A phenylalanine in a loop near the C-terminus marked one edge of the binding site on the target, an excisionase from Microbacteriaceae. The site also included a hydrophobic patch and a row of acidic side chains along a helix.

Target sequence: MTSLHNSQTPTRTWLRYAEAASYLGTSERQLRRLVADKKIGHTKLGLHTLFSPDQLDAYIEARTFTPEQQS

Starting antibody Fv: VH: QVQLVQSGSELKKPGASVKVSCKASGYTFTASRMNWVRQAPGQGLEWMGWILPSSGRTTYAQGFTGRFVFSLDTSVSTAYLQISSLKAEDTAVYYCARIQYHLDDDGNPYPFLEVWGQGTTVTVSS VL: DIQMTQSPSTLSASVGDRVTITCRASQSVYNYLAWYQQKPGKAPKLLIYKASTLASGVPSRFSGSGSGTEFTLTISSLQPDDFATYYCQQTLSDPSTFGQGTKLEIK

This is the structural model for those sequences.
């Protein structure tokens, strides 16, 4: 059984709209639109919308092209 | 203000190892991929790959899948490039560069490297 | 992998000249193309991303155009500060690739 605590010193960094929009290189308005259209992962905590680095990276990854190889 | 500050120049013999550091400040280190770029003397820029600080996930370009290792210390916001079994052809300037994105109206991310470290010269000679 | 080929490899020009540097991709990269300027002993500096969008603080004499497989960087009136080496980079897919560079020299 591997130690779950010692191998991951997770940085639980939560980004609000301003920080997340800056990371993505977009406006808060456009980011709010992405959330409303269910196109980006996010976390609701009461009235607040928060983004983890993993959720932002998943959005980026979904739109990062990788050449497909046959064989 | 976003900055990437790299460790100083290194003079090494073939067969040794080197570890280049890239200390980040002025942004959320865990949210952005850190890219590494090589430039051999008199040559162009060569993309080596990236590491994502939040997960430790990496991608390496084909020529860098062996002796080159990206790593992190998130407690000091620092990325590392380690090169083992150094060869003369590893002589180059090594840059770290933070990925930046621009989303278009359709939500497509356009990546680019706006913030670069100052470069670390590694010289490998007998 | 997507190969990026720049032309010319070296370009000699005078202050005030209009210069054009070309970058060709081995397959379509749409508009996922960035341009960088590099002076000796310095890190590259971003000029253009998304093929034609000027980066913050970059003089308006720089412009980019093209899409698909053919791209150009144009300097409308060359200044002394513009003598440098220029690189294109495709940013569509991993592995990302740079062109081999174009050295712009004073005539």
């Amino acid at each position: 059984m591997t130690s779950l605590h010692n191998s991951q010193t997770p940085t639980r960094t939560w980004l609000r709209y301003a920080e997340a929009a800056s990371y993505l290189g977009t406006s808060e308005r456009q980011l709010r639109r992405l959330v409303a259209d269910k196109k980006i992962g996010h976390t609701k905590l009461g009235l607040h919308t928060l983004f983890s680095p993993d959720q932002l990276d998943a959005y980026i990854e979904a739109r990062t092209f990788t050449p497909e190889q046959q064989s | 203000q976003v900055q990437l500050v790299q460790s100083g120049s290194e003079l090494k013999k073939p067969g040794a190892s080197v570890k280049v550091s890239c200390k980040a400040s002025g942004y959320t280190f865990t949210a952005s991929r850190m890219n590494w770029v090589r430039q051999a003397p008199g040559q162009g820029l060569e993309w080596m790959g990236w590491i994502l600080p939040s997960s430790g996930r990496t991608t390496y370009a084909q020529g860098f899948t062996g002796r080159f290792v990206f790593s992190l210390d998130t407690s000091v916001s620092t990325a590392y490039l380690q090169i083992s079994s150094l060869k003369a052809e590893d002589t180059a300037v090594y840059y770290c560069a933070r990925i930046q994105y621009h989303l278009d109206d359709d939500g497509n991310p356009y990546p680019f490297l706006e913030v670069w470290g100052q470069g670390t010269t590694v010289t490998v000679s007998s | 992998d997507i190969q990026m080929t720049q032309s010319p490899s070296t370009l000699s020009a005078s202050v005030g000249d209009r210069v054009t540097i070309t970058c060709r991709a081995s397959q379509s990269v749409y508009n996922y193309l960035a341009w960088y300027q590099q002076k000796p002993g310095k890190a590259p500096k971003l000029l253009i991303y998304k093929a034609s969008t000027l980066a913050s603080g970059v003089p308006s004499r720089f412009s980019g155009s093209g899409s698909g497989t053919e791209f150009t960087l144009t300097i409308s009136s060359l200044q002394p500060d513009d003598f440098a080496t220029y690189y294109c980079q495709q940013t569509l897919s991993d592995p990302s690739t740079f062109g081999q560079g174009t050295k712009l020299e004073i005539k």

All structures and binding effects came from computation rather than measurement. Binder residues carry the prefix H: (heavy chain) or L: (light chain), and target residues carry none. Numbering is sequential along each chain.

## Mutant 1

H:T28I/H:P109R/L:L92N/L:S93D altered three loops. H:T28 had grazed T13 and L15, H:P109 had rested against I60 and R63, and L:L92 and L:S93 had met F65 and P67, respectively. Predicted binding fell far below that of the starting design, which remained the template, the best design so far. No reliable pose emerged to explain the loss.

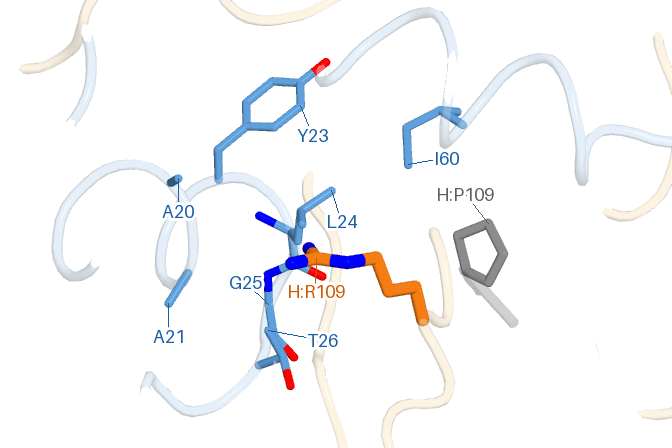
H:P109R overlaid on the template pose near L24 and I60, with the old side chain gray, the new one orange and target residues blue. Here and below, any dashes link polar atoms that lie close in one sampled model; the text goes by what most predictions agree on, which may be fewer bonds.

## Mutant 2

H:P109Y/L:L92Y put tyrosines in place of the proline against I60 and R63 and the leucine against F65. The modelled interface was likely far worse than the template's. The binder could not be placed with confidence; the larger rings may have lacked room.

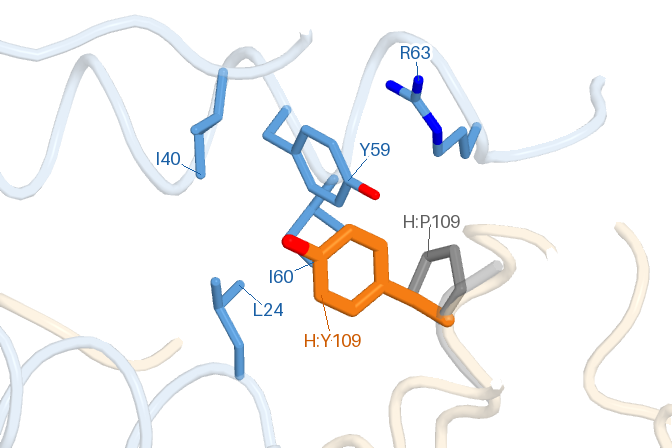
H:P109Y overlaid on the template pose near Y59, I60 and R63.

## Mutant 3

H:S32N/L:L92F enlarged a serine that brushed Y23 and the leucine on F65. Essentially no change in binding was predicted, and the template stayed. H:N32 settled against Y23 and L:F92 kept the F65 contact, without evident net benefit.

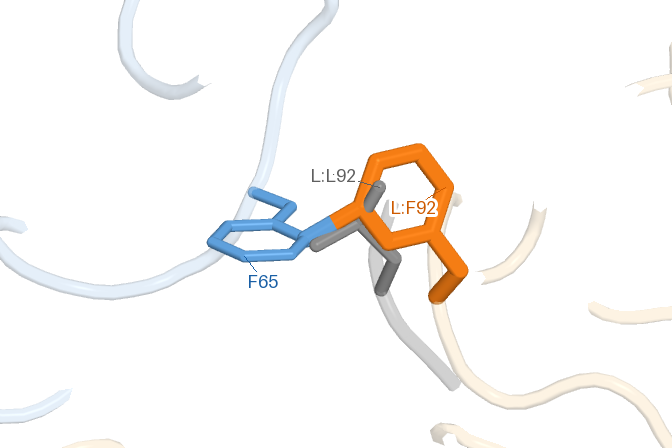
L:L92F beside F65.

## Mutant 4

H:L52F/L:D94R replaced a leucine lying against D57 and an aspartate that scarcely reached F65. Predicted binding rose, and this mutant became the template. H:F52 covered P53, D54 and D57, while L:R94 formed a salt bridge to E61 and H:R57 lost its own to that residue. Broader packing and a charge suited to the acidic helix may both have helped.

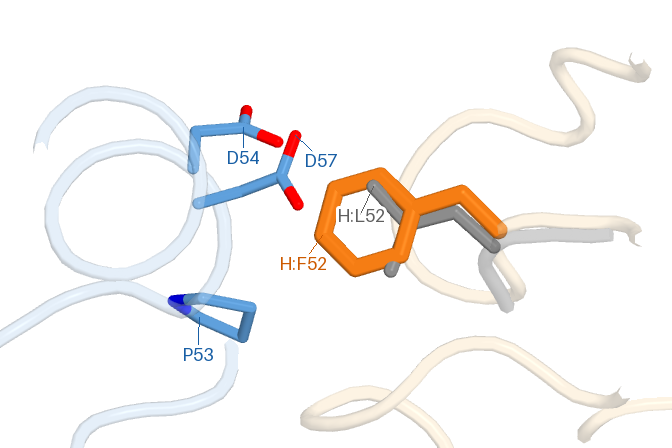
H:L52F beside P53, D54 and D57.

## Mutant 5

H:R33E/H:Y101L replaced an arginine paired with D57 and E61 and a tyrosine nestled against Y23, L24 and I60. The computed interface was much poorer than the template's. No dependable pose remained, but charge repulsion and lost aromatic packing were both plausible causes.

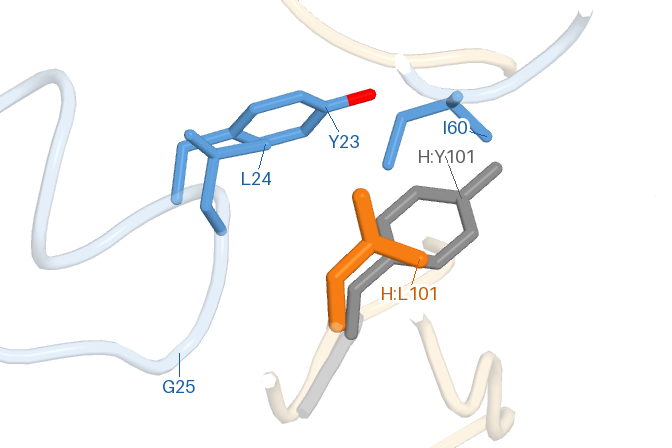
H:Y101L overlaid on the template pose near Y23, L24 and I60.

## Mutant 6

H:S54H/H:L103K changed a serine that touched P53 and hydrogen-bonded to D54, and a leucine seated among L24, T26 and Y59 with backbone bonds to L24 and G25. A far worse binder was predicted. Its placement was uncertain, although burying a charged lysine in that largely nonpolar patch would probably be costly.

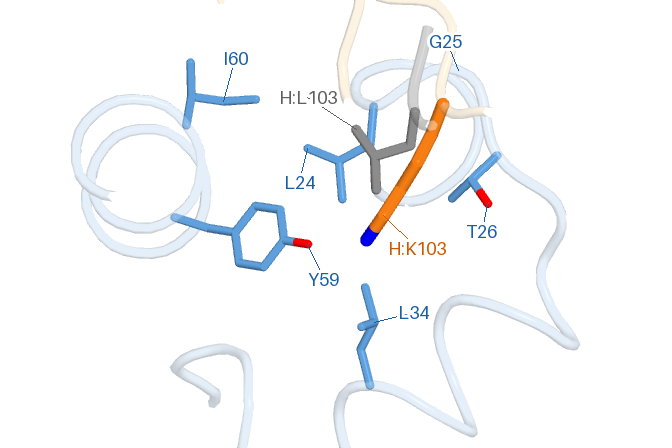
H:L103K overlaid on the template pose near L24, T26 and Y59.

## Mutant 7

H:Q100N/H:Y101L/H:G107Q/L:S93W mainly altered CDR-H3. H:Q100 had hydrogen-bonded to the S22 and Y23 backbone, H:Y101 had contacted Y23, L24 and I60, the H:G107 backbone had bonded to Y59, and L:S93 had skimmed F65 and P67. Predicted binding dropped sharply. Without a trustworthy pose, the cause stayed unresolved.

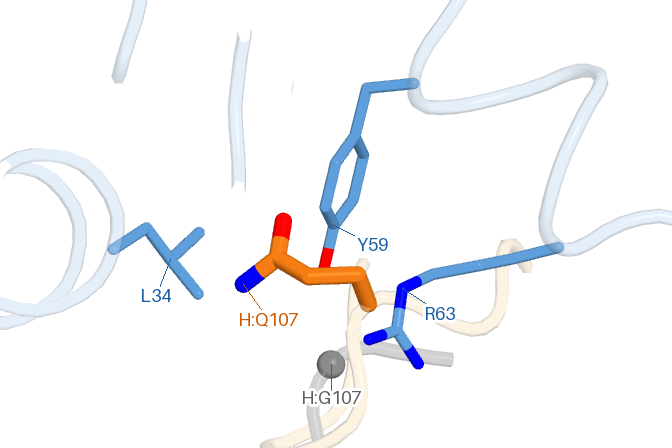
H:G107Q overlaid on the template pose near L34, Y59 and R63.

## Mutant 8

H:Q100I/L:S93L replaced the glutamine bonded to the S22 and Y23 backbone and the serine near F65 and P67. The modelled interface was likely worse than the template's. H:I100 only grazed Y23, and L:L93 found no lasting contact. Isoleucine cannot supply glutamine's side-chain hydrogen bonds, and new bonds from H:Y101 to Y23 and H:H102 to G25 apparently did not compensate.

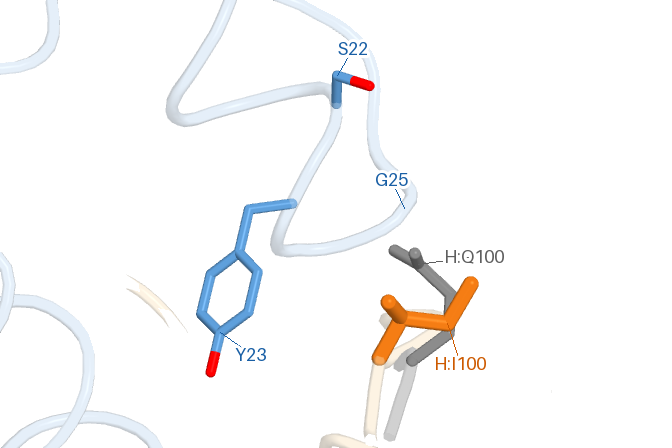
H:Q100I beside S22, Y23 and G25.

## Mutant 9

H:R33E/H:D105V changed the arginine bridging D57 and E61 and an aspartate in marginal contact with Q30. The prediction was a much weaker binder. H:E33 sat close to both target carboxylates, H:V105 remained marginal, and H:T28 gained contact with L15. Trading salt bridges for repulsion probably dominated, although H:R33E was not tested alone.

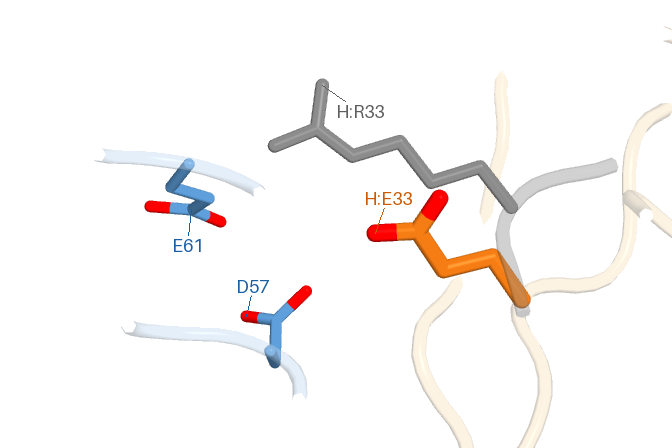
H:R33E beside D57 and E61.

## Mutant 10

H:A31G/H:S54N removed a methyl group resting on L15 and enlarged the serine at P53 and D54. Computed binding was far below the template's. The pose was unreliable, so lost packing and a disturbed hydrogen bond were only possible explanations.

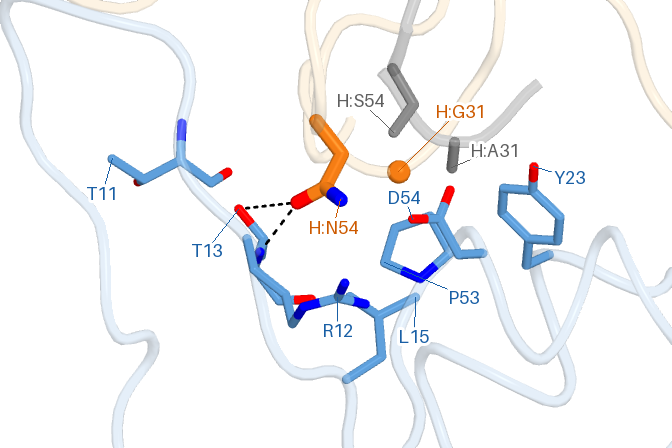
H:A31G/H:S54N near L15, Y23, P53 and D54.

## Mutant 11

H:G107Q/H:N108Q replaced the glycine whose backbone bonded to Y59 and an asparagine that brushed R63. The predicted interface was far worse than the template's. In a shifted pose, H:Q107 met L34 and made a backbone hydrogen bond to R63, H:Q108 stayed peripheral, and H:L103 lost its packing against L24. The loop may have needed glycine's small size or flexibility to seat that leucine.

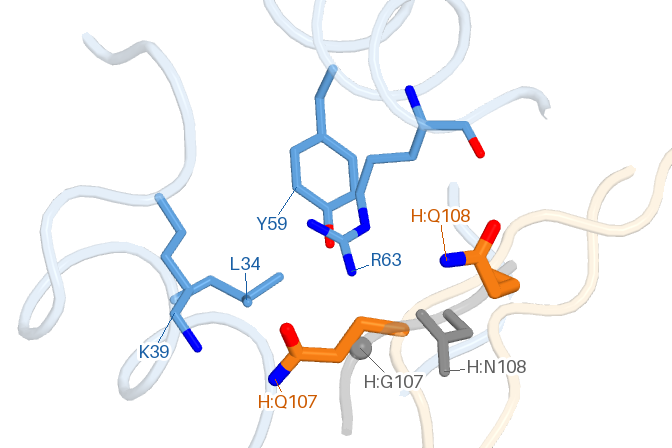
H:G107Q/H:N108Q near L34, Y59 and R63.

## Mutant 12

H:Y101K/L:R94D replaced the tyrosine on Y23, L24 and I60 and reverted the arginine paired with E61. The mutant was expected to bind far more weakly. No pose was convincing, but a charge in the hydrophobic patch and the loss of the salt bridge could each have hurt.

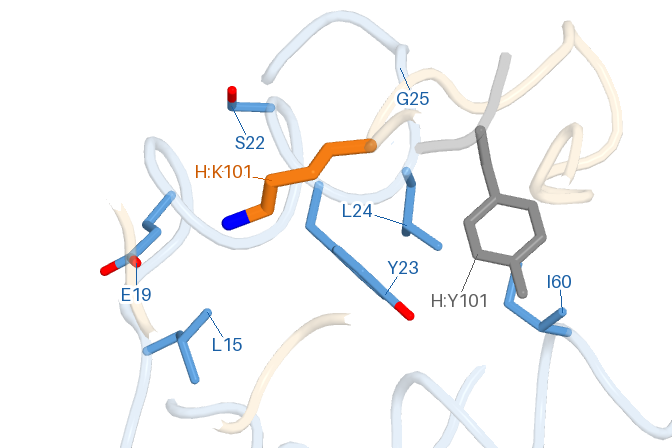
H:Y101K overlaid on the template pose near Y23, L24 and I60.

## Mutant 13

H:Y27R/H:S54R substituted arginines for a tyrosine that grazed E19 and the serine at P53 and D54. Predicted binding declined. H:R54 formed a salt bridge to D54, while H:R27 only skimmed T13 and E19. The binder moved, breaking the H:T28 hydrogen bond to E19 and the H:F52 contact with P53, losses that may have outweighed the new ion pair.

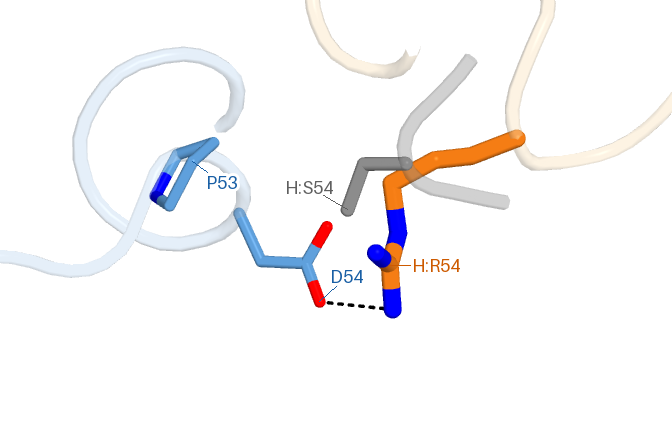
H:S54R beside P53 and D54.

## Mutant 14

H:A31F/L:R94I changed the alanine on L15 and the arginine paired with E61. The computed interface was likely poorer than the template's. H:F31 spread across T13, L15, E19 and Y23, L:I94 scarcely reached F65, and H:R57 regained E61. However, the pose shifted, and H:T28, H:S32 and H:F52 lost interactions with E19, Y23 and P53, respectively. Either the bulky ring or the missing arginine could have been responsible.

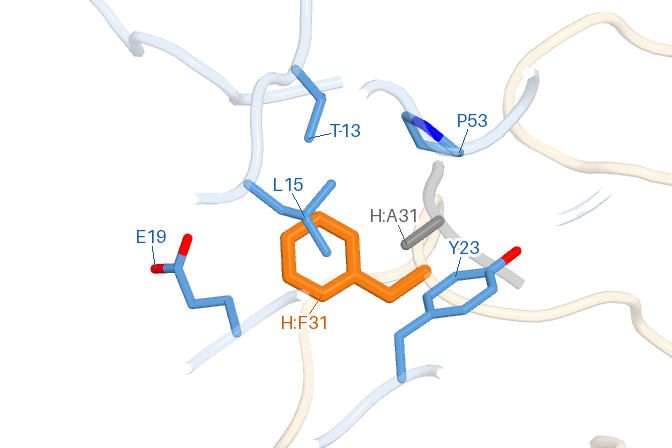
H:A31F among T13, L15, E19 and Y23.

## Mutant 15

L:Y30S/L:L92F replaced a tyrosine with no persistent target contact and the leucine on F65. A better binder was predicted, and it became the template. The pose adjusted, with L:F92 against F65 and L:S30 still unengaged. Aromatic packing may have helped, but mutant 3 also carried L:L92F without gain, so any benefit seemed to depend on context.

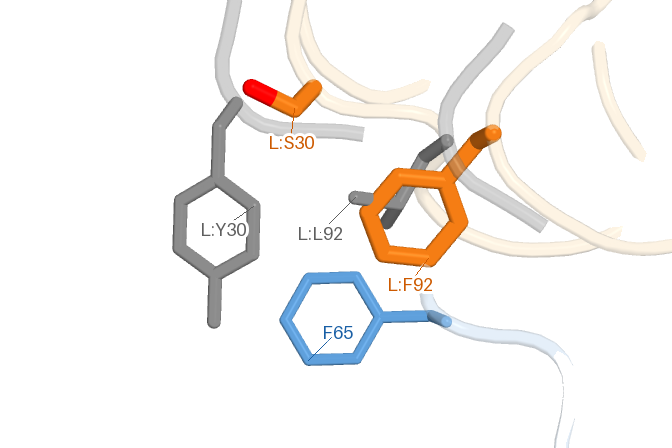
L:Y30S/L:L92F shown with F65.

## Mutant 16

L:P95T replaced a CDR-L3 proline that had no stable target contact. Predicted binding increased, and the substitution was carried forward. L:T95 merely brushed P67, but the binder repositioned: H:A31 met P53, H:R57 paired with D57, and H:Q100 bonded to the S22 backbone. The benefit therefore appeared indirect, perhaps arising from a less constrained loop.

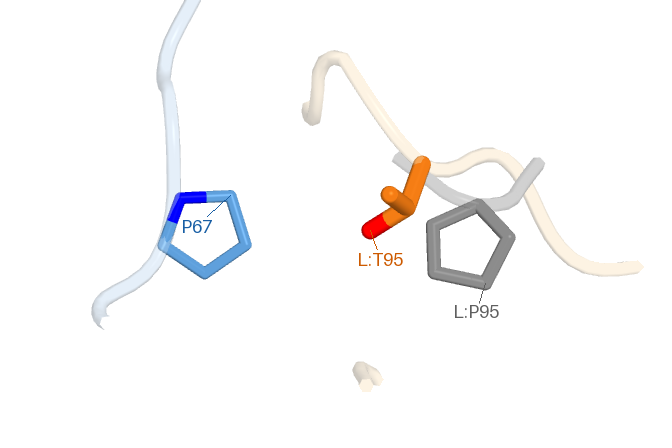
L:P95T near P67.

## Mutant 17

H:A31I/H:S32N/H:E114D/L:V29I changed an alanine that touched P53 and bonded through its backbone to Y23, a serine that grazed Y23, and two residues without lasting target contacts. The modelled interface was likely better, making this the new template. H:I31 lay against L15 and Y23, and H:N32 against Y23, while H:D114 and L:I29 remained unengaged. H:H102 gained a hydrogen bond to G25, and H:T28 lost one to E19. Fuller packing around Y23 was a plausible cause, although no substitution was isolated.

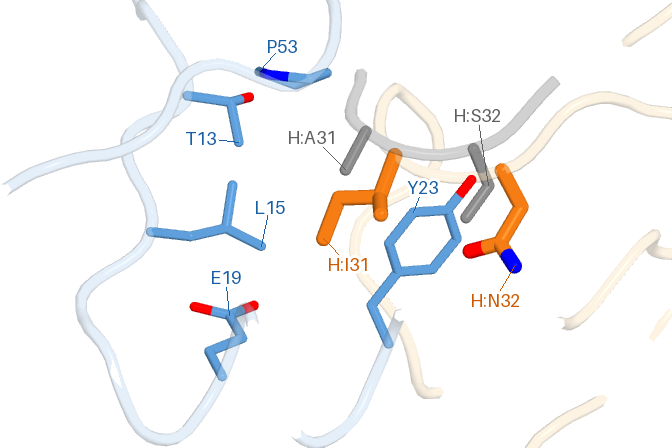
H:A31I/H:S32N near L15, Y23 and P53.

## Mutant 18

H:Y101R changed only the tyrosine on Y23, L24 and I60. A far worse binder was predicted, and the template was kept. H:R101 hardly reached G25, and the pose moved. H:N108 gained a hydrogen bond to R63, but H:T28, H:F52 and L:R94 lost packing against T13, D54 and E61, respectively. The tyrosine ring thus appeared to anchor the wider interface.

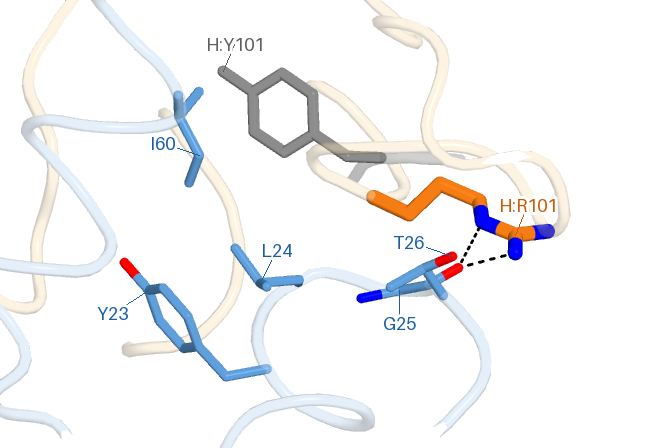
H:Y101R near Y23, L24, G25 and I60.

## Final design and target preferences

Mutant 17 was the best design overall and was predicted to bind far better than the start. It carried H:A31I/H:S32N/H:L52F/H:E114D and L:V29I/L:Y30S/L:L92F/L:D94R/L:P95T.

Final sequence: VH: QVQLVQSGSELKKPGASVKVSCKASGYTFTINRMNWVRQAPGQGLEWMGWIFPSSGRTTYAQGFTGRFVFSLDTSVSTAYLQISSLKAEDTAVYYCARIQYHLDDDGNPYPFLDVWGQGTTVTVSS VL: DIQMTQSPSTLSASVGDRVTITCRASQSISNYLAWYQQKPGKAPKLLIYKASTLASGVPSRFSGSGSGTEFTLTISSLQPDDFATYYCQQTFSRTSTFGQGTKLEIK

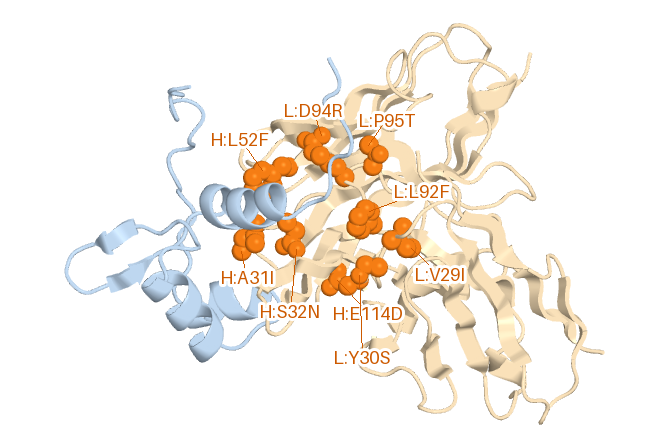
The final complex, with the target pale blue, the binder pale orange and side chains that differ from the start as orange spheres.

The predictions favored an aromatic and aliphatic core on Y23, L24, Y59 and I60, supplied by H:Y101, H:L103 and H:P109. Around it they favored glycine at H:107, glutamine at H:100, and H:I31 and H:N32 against Y23. The acidic helix was best matched by H:R33, H:R57 and L:R94 facing D57 and E61, with aromatic H:F52 alongside and a small hydrogen-bonding serine at H:54. At the F65 loop, the preferred design combined phenylalanine at L:92 with threonine in place of proline at L:95.

The predictions disfavored charged side chains in the hydrophobic core, carboxylates facing the acidic helix, and larger residues at H:54, H:107 or H:109. Only L:P95T and H:Y101R were tested alone, so the other preferences were inferred from combinations. In mutants 11, 13 and 14, new local contacts did not make up for disturbing established ones.